Substitutions in a minibinder against the CysO-cysteine peptidase

The site on this bacterial CysO-cysteine peptidase posed a problem of mixed chemistry. Exposed leucine and aromatic side chains lay among acidic and basic ones, so a binder had to cover hydrocarbon without leaving nearby polar groups unsatisfied. All structures and binding effects described here were computed predictions, with no experimental measurement behind them.

The target sequence was: MLRIPDDLYREMVEHGLREFPNEACGLLAGRDGVPVRFFAMRNLDASPVSYRLDPKEQLRVFDLMDEEGWDLLGIFHTHTHSEAYPSETDLRLAFYPDAYYLVMSLSDRERPELRAFRIVDGEVTEEELEIG

The 94-residue starting binder was: QSELEAMYQAVLGMDPEERFPGMEELLRELEDYLDSRSPQIRKYVAALLRILRRAQEMFESDDEEEREKALILKEYIADVIRVLIEEKFLRPRQ

Computed backbone of the complex, before any changes:
Amino acid sequence: MLRIPDDLYREMVEHGLREFPNEACGLLAGRDGVPVRFFAMRNLDASPVSYRLDPKEQLRVFDLMDEEGWDLLGIFHTHTHSEAYPSETDLRLAFYPDAYYLVMSLSDRERPELRAFRIVDGEVTEEELEIG
Amino acid sequence: QSELEAMYQAVLGMDPEERFPGMEELLRELEDYLDSRSPQIRKYVAALLRILRRAQEMFESDDEEEREKALILKEYIADVIRVLIEEKFLRPRQ
Repeated sequence: MLRIPDDLYREMVEHGLREFPNEACGLLAGRDGVPVRFFAMRNLDASPVSYRLDPKEQLRVFDLMDEEGWDLLGIFHTHTHSEAYPSETDLRLAFYPDAYYLVMSLSDRERPELRAFRIVDGEVTEEELEIG
Repeated sequence: QSELEAMYQAVLGMDPEERFPGMEELLRELEDYLDSRSPQIRKYVAALLRILRRAQEMFESDDEEEREKALILKEYIADVIRVLIEEKFLRPRQ
């Protein structure tokens, strides 16, 4: 079960809406399973159907996490016209078994839907998610 | 550091079919170079190794679209390696 504070959830929603109609992406840092910071990141694809993180940004974020003693808790992206569930491509490229995969659907931008998953060896398990 | 740069340039000069194994060896060297003080970066390099192996499988597919995706992934990983080496994210062992 993952509990995301309201302020971090709002950052995810605002980032997703700002990038719409392109997919937004980002990283969630945590400590002992507790979210501490959301990193809104640039989608190099600039695409409504795919995302790819900037390597410089990603490495700088990981370096900061190491300096602060934080772990990668979650990997976030939005779907602009489909449900909040990992795509086949997401499954094939998911190699962080200890992180939550956070997928937000913006198919209804007035009602964003966020779901959390674990992806281990291509197998998806939905995790309980609470906002607030 | 200069040894890693030399390895990187050698891999870039390889024929395409040799680059996947060459990049794998480079990522393994990077993984060994990292220590416990860089756990998130070390996990990232480990994930890149797994992505590279997947890209190699895709490159050997009969499906042209899969092979094109494999090349995009390979170029992405090469860029991450370049950034790791050039931007000094690698920390010396103590």

The binder's third helix ran from the target's Phe62 and Asp66 to its Phe95 and Tyr96. The fourth lay along the target's Pro55, Lys56 and Leu59 and also reached its Arg92. A script chose the substitutions, and each candidate was compared with the template, the best design up to that point. Residues below belong to the binder unless assigned to the target.

Lys43Thr + Ala47Gly was predicted to bind more weakly than the starting design. Position 43 only grazed target Tyr96 in either form, but Ala47 had rested against that ring, whereas glycine merely brushed target Phe95. Losing the methyl group, together with glycine's low helix propensity, may have loosened the third helix.

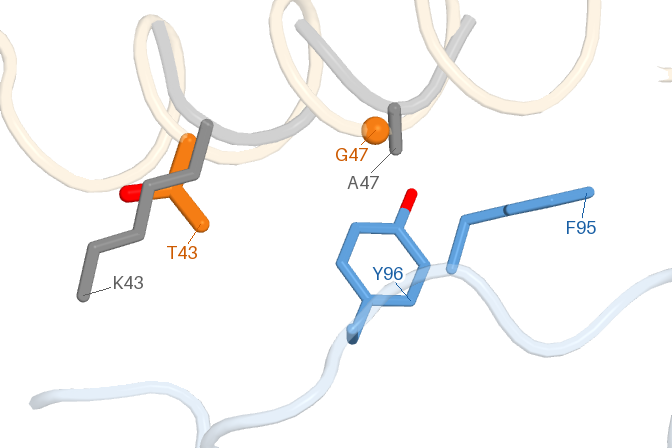
Lys43Thr + Ala47Gly near target Phe95 and Tyr96, with old side chains gray, new ones orange and target residues blue. Dashes in these pictures mark polar contacts in a single prediction; the discussion ignores those that don't recur across predictions.

With Gln40Asn + Asp79Glu, computed binding went up, and this candidate became the template. The shorter amide at 40 still lay against target Phe62, Met65 and Asp66 and still hydrogen-bonded to the backbone of target Leu72. It traded a bond to target Asp71 for bonds to the target's Asp66 and Trp70 backbone. In the fourth helix, the longer Glu79 settled against target Pro55, which aspartate had scarcely reached. Either substitution could have supplied the gain.

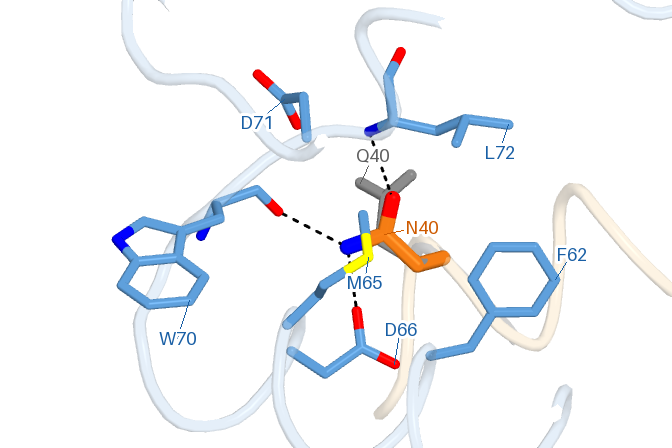
Gln40Asn among target Phe62, Met65, Asp66, Trp70, Asp71 and Leu72.

Pro39Val + Met58Leu was computed to be unfavorable. Valine replaced proline's contact against target Asp66 with a backbone hydrogen bond, while leucine lost methionine's contact with target Arg92. The links from Arg54 and Glu66 to that arginine also disappeared, suggesting a loosening at that end of the interface.

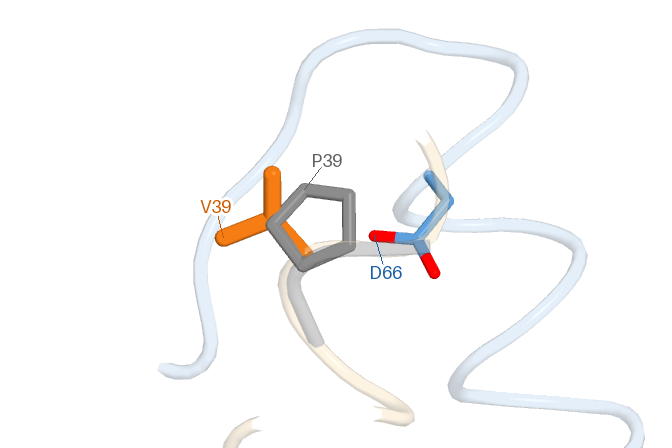
Pro39Val beside target Asp66.

Computed binding fell sharply with Glu66Phe + Ile72Glu. Phenylalanine could not replace the salt bridge from Glu66 to target Arg92. Ile72 had been at the fringe of target Arg52, but glutamate, despite its complementary charge, found no lasting partner. The lost ion pair was a plausible cause, although contacts at Pro39 and Ile41 also lapsed.

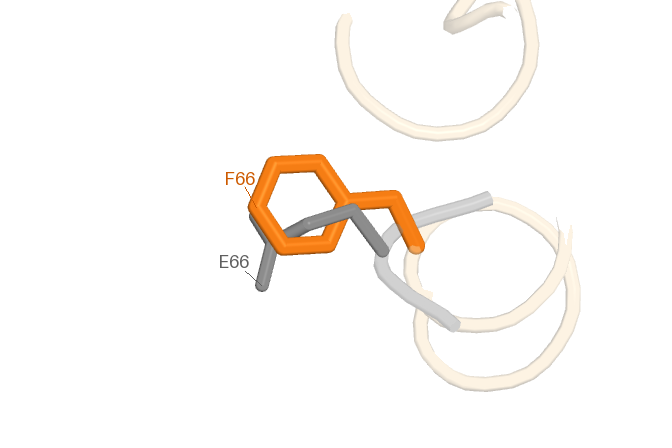
Glu66Phe, with the old binder overlaid on the new pose and no target residue near enough to draw.

Ala47Lys + Arg50Trp was predicted to bind much more weakly. Lysine spanned target Phe95 and Tyr96, and tryptophan kept the contact with target Phe95. Nearby, however, Arg54, Glu66 and Leu73 lost their hold on target Arg92 and Leu93. The added bulk may have propped the binder away from this region.

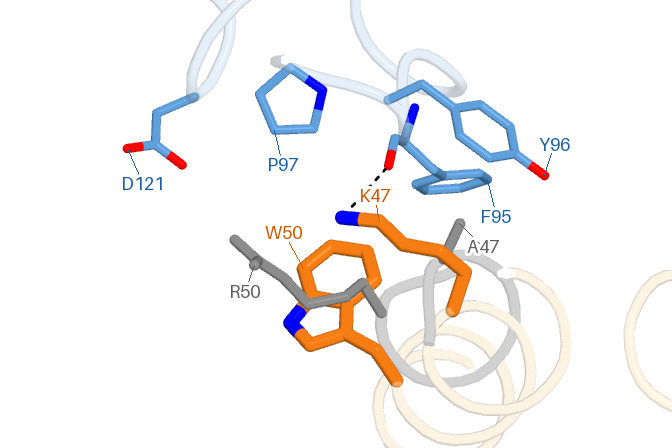
Ala47Lys + Arg50Trp near target Phe95, Tyr96, Pro97 and Asp121.

Asn40Lys + Glu87His was computed to be strongly unfavorable. The pair removed both the amide that bonded to the target backbone and the carboxylate that paired with target Lys56. No reliable binding arrangement emerged, so the contacts of the new side chains remained unknown.

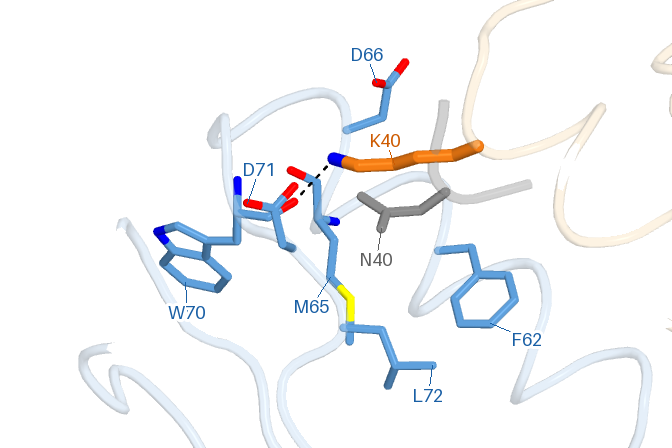
Asn40Lys with target Phe62, Met65, Asp66, Trp70, Asp71 and Leu72.

For Tyr44Phe + Glu87Lys + Phe89Leu, computed binding went down. Phe44 kept the ring contacts with target Gln58, Leu59 and Phe62 but lacked the hydroxyl that had bonded to the glutamine. The charge reversal at 87 abolished the salt bridge to target Lys56. Leu89 reached only target Asp63, whereas phenylalanine had also covered target Leu59 and Arg60. Each loss could have contributed.

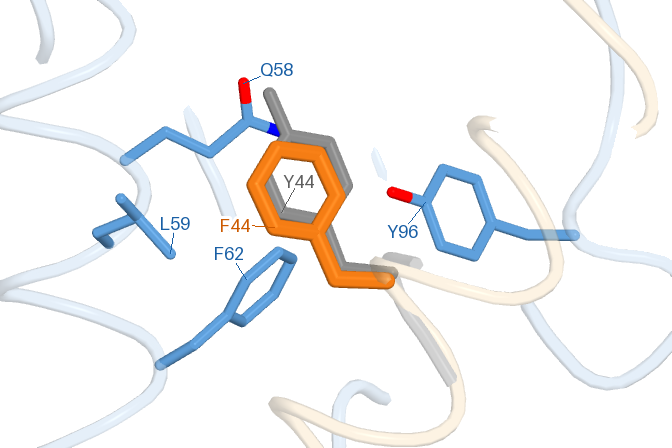
Tyr44Phe with target Gln58, Leu59, Phe62 and Tyr96.

Phe89Ser + Arg93Pro was predicted to bind far more weakly. The small, polar serine gave up all the contacts of the phenyl ring at the end of the fourth helix. Position 93, in the following loop, made no persistent contact in either form, though proline could have altered the backbone there.

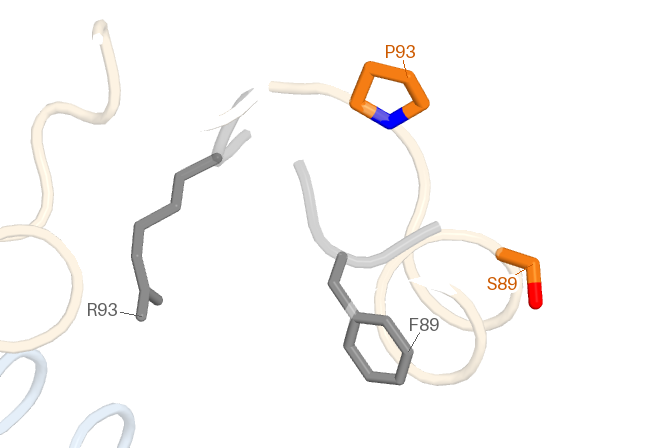
Phe89Ser + Arg93Pro, with the old binder overlaid on the new pose and no target residue within drawing range.

Arg54Ala + Leu73Phe + Val80Phe brought a large drop in computed binding. Alanine touched target Phe95 but lost arginine's hydrogen bond to the backbone of target Arg92. Phe73 stayed against target Leu93, and Phe80 spread from target Pro55 onto Gln58 and Leu59. The broader contact did not rescue the candidate, perhaps because the rings crowded the interface.

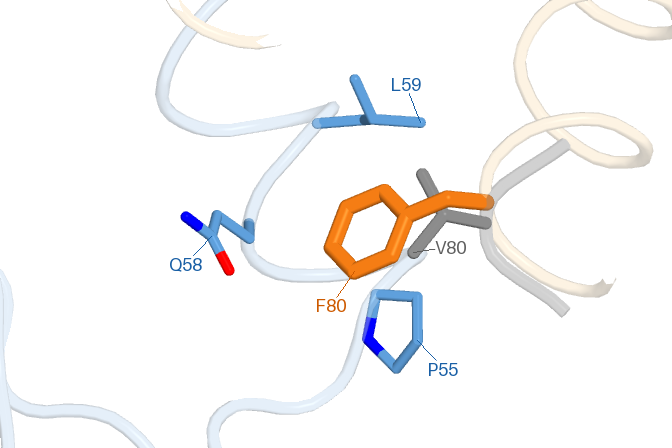
Val80Phe against target Pro55, Gln58 and Leu59.

Leu84Trp + Phe89Trp was computed to be highly unfavorable. Trp84 met target Leu59 just as leucine had, while Trp89 kept none of phenylalanine's contacts. The indole rings were probably too large to fit together at this end of the helix.

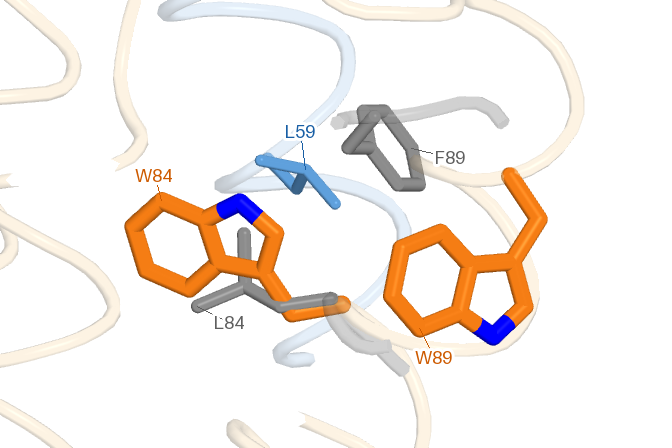
Leu84Trp + Phe89Trp near target Leu59, with the old binder overlaid on the new pose.

With Asn40Trp + Val80Tyr, computed binding went down steeply. Tryptophan lay against target Leu59, Phe62 and Asp66 but made none of asparagine's hydrogen bonds, and Tyr80 reached only target Pro55, as valine had. The binder shifted, and Pro39 and Ile41 lost contacts, consistent with too much bulk between the partners.

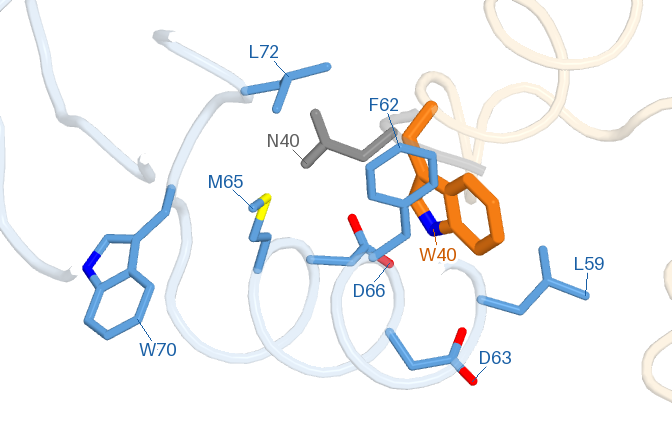
Asn40Trp near target Leu59, Phe62, Met65, Asp66 and Trp70.

Arg54Tyr + Leu73Lys + Leu84Phe was predicted to bind much more weakly. Tyrosine touched and hydrogen-bonded to target Arg92, removing a close approach of positive charges, and Phe84 remained against target Leu59. Lys73, however, all but left target Leu93, and Tyr44 lost its bond to target Gln58. Exchanging a hydrophobic contact for a charged side chain may have been part of the cost.

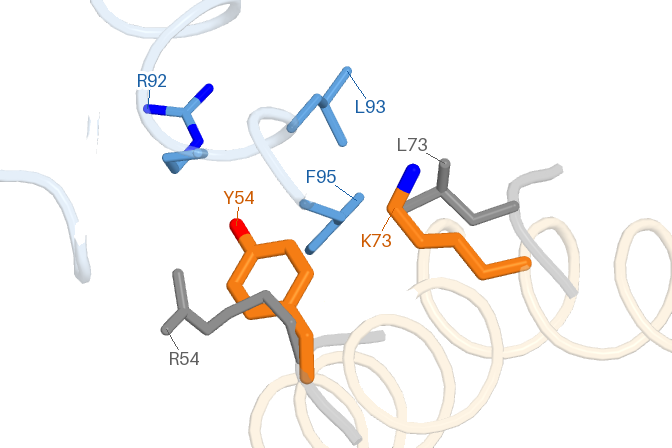
Arg54Tyr + Leu73Lys near target Arg92, Leu93 and Phe95.

Pro39Arg + Glu66Lys + Val83Glu was computed to be very unfavorable. Arg39 gained a salt bridge to target Asp71 and a bond to the backbone of target Trp70, but Lys66 forfeited the pairing with target Arg92. Glu83 stayed by target Lys56 and moved from target Leu59 to Pro55, while Glu87 lost its bridge to that lysine. These losses apparently outweighed the new bonds.

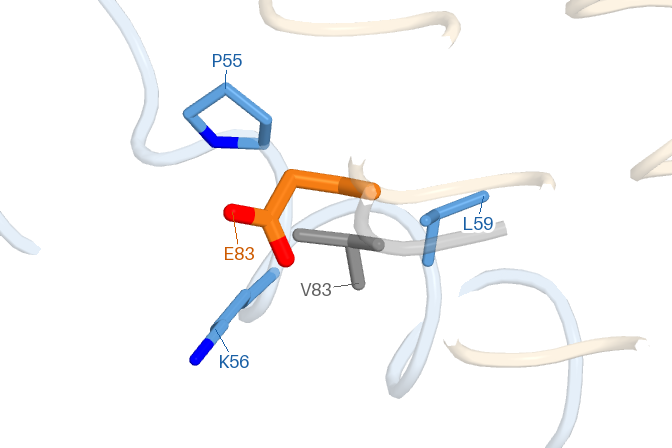
Val83Glu beside target Pro55, Lys56 and Leu59.

Phe89Met + Arg91Glu + Arg93Ser lowered computed binding. Methionine did not hold the ring's contacts, and reversing the charge at loop position 91 broke a salt bridge to target Asp63, although Lys88 took over that partner. Position 93 stayed clear of the target. Glu87 also lost its bridge to target Lys56, suggesting a rearranged helix end.

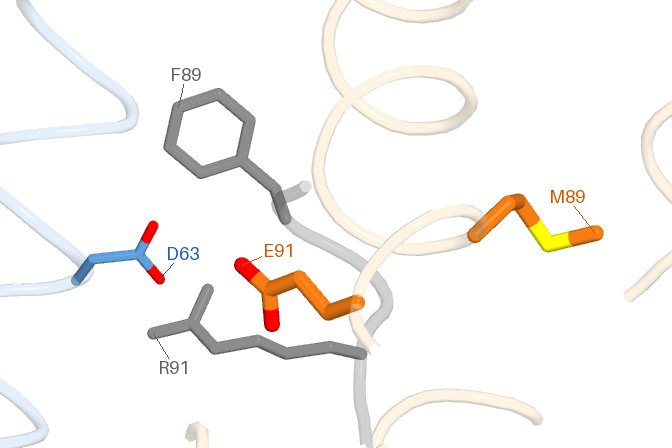
Phe89Met + Arg91Glu near target Asp63, with the old binder overlaid on the new pose.

Ile77Val + Arg93Ser was predicted to bind more weakly. Neither position had a lasting target contact before or after, so direct interactions did not explain the result. An indirect effect was possible, since Phe89 left target Arg60 and Arg91 left target Asp63.

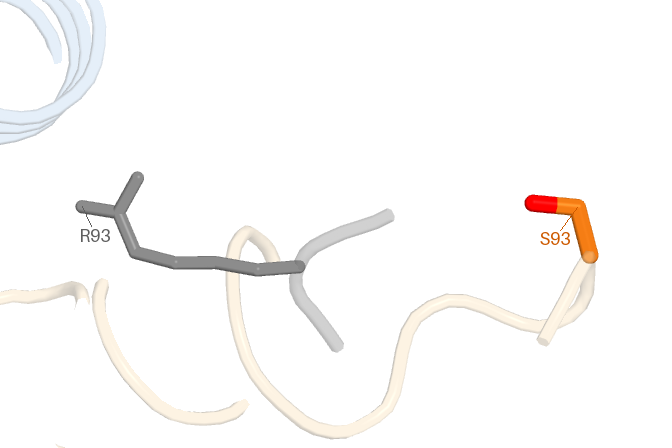
Arg93Ser, with the old binder overlaid on the new pose and no target residue close enough to show.

Ile51Arg + Glu66Lys was computed to be unfavorable. Arginine preserved isoleucine's contact with target Phe95, whereas lysine again abolished the salt bridge to target Arg92. Every candidate lacking Glu66 had fared worse, which pointed to a role for the acid, though it was never replaced alone.

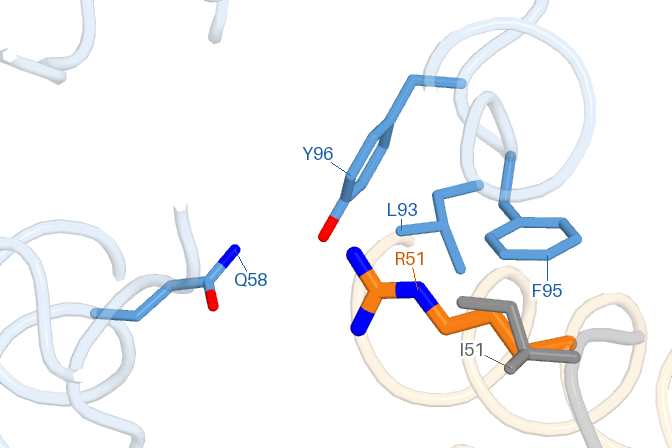
Ile51Arg near target Gln58, Leu93, Phe95 and Tyr96.

Ile41Val + Leu48Asn + Ile72Asp was predicted to bind more tightly and became the template. Valine kept isoleucine's contacts with target Phe62, Asp63 and Asp66 and added target Leu59. Asp72 formed a salt bridge to target Arg52, which glutamate had not done in its own candidate, so length or surroundings probably mattered as well as charge. Position 48 made no lasting contact in either form. Tyr44 moved its hydrogen bond from target Gln58 to the backbone of target Pro55, and Phe89 left target Leu59 and Arg60. No single substitution could be credited.

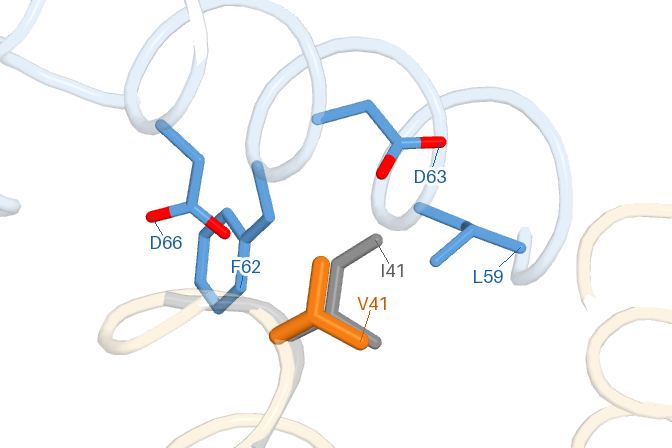
Ile41Val against target Leu59, Phe62, Asp63 and Asp66.

With Val41Glu + Tyr76Phe + Glu87Lys, computed binding fell greatly. Glu41 abandoned target Leu59 and Phe62 and placed a negative charge next to target Asp63. Phe76 gained target Leu93 but lost target Leu44 and the hydrogen bond to the backbone of target Leu53. Lys87 could not pair with target Lys56, and the Asp72 salt bridge also vanished. Charge mismatch probably compounded the lost contacts.

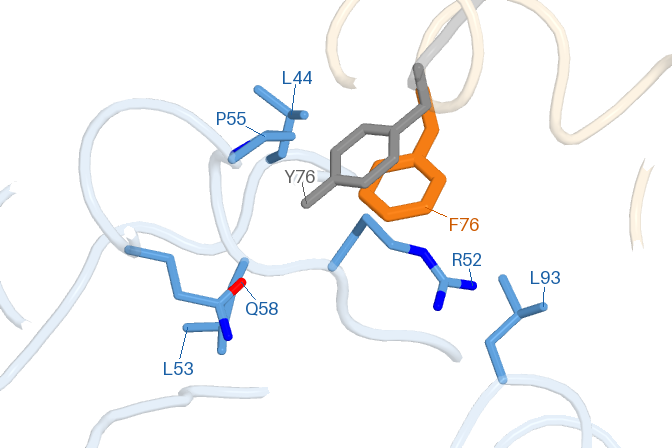
Tyr76Phe among target Leu44, Arg52, Leu53, Pro55, Gln58 and Leu93.

The best design overall carried Gln40Asn + Ile41Val + Leu48Asn + Ile72Asp + Asp79Glu. It was predicted to bind much more tightly than the starting design, with a confidently modelled interface.

Its sequence was: QSELEAMYQAVLGMDPEERFPGMEELLRELEDYLDSRSPNVRKYVAANLRILRRAQEMFESDDEEEREKALDLKEYIAEVIRVLIEEKFLRPRQ

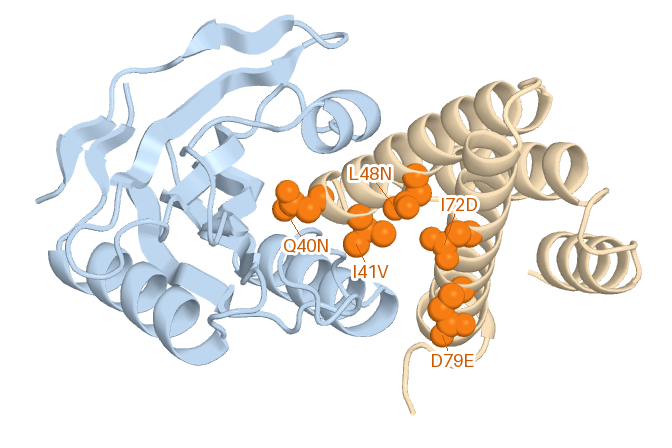
The whole final complex, with the target pale blue, the binder pale orange and side chains that differ from the start as orange spheres.

Substitutions always came in groups, so preferences at single positions remained inferences. The predictions favored compact hydrophobic side chains over the target's Pro55, Leu59 and Phe62, supplied by Val41, Val80, Val83 and Leu84. They also favored Leu73 against target Leu93, and Ala47 and Ile51 against target Phe95. A short amide at 40 and tyrosines at 44 and 76 combined close packing with hydrogen bonds to the target backbone, as Arg54 also bonded to the backbone of target Arg92. Around the rim, acids at 66, 72 and 87 matched the target's Arg92, Arg52 and Lys56, while Lys88 met its Asp63 and Glu79 lay against its Pro55. Phenylalanine was favored at 89, although its direct contacts had faded in the best design.

The predictions disfavored large aromatic rings at 40, 80 and 84, loss of the tyrosine hydroxyls, replacement of the acids at 66 and 87, and acids at the hydrophobic positions 41 and 83. On this surface they favored close fit and matched charge over added bulk.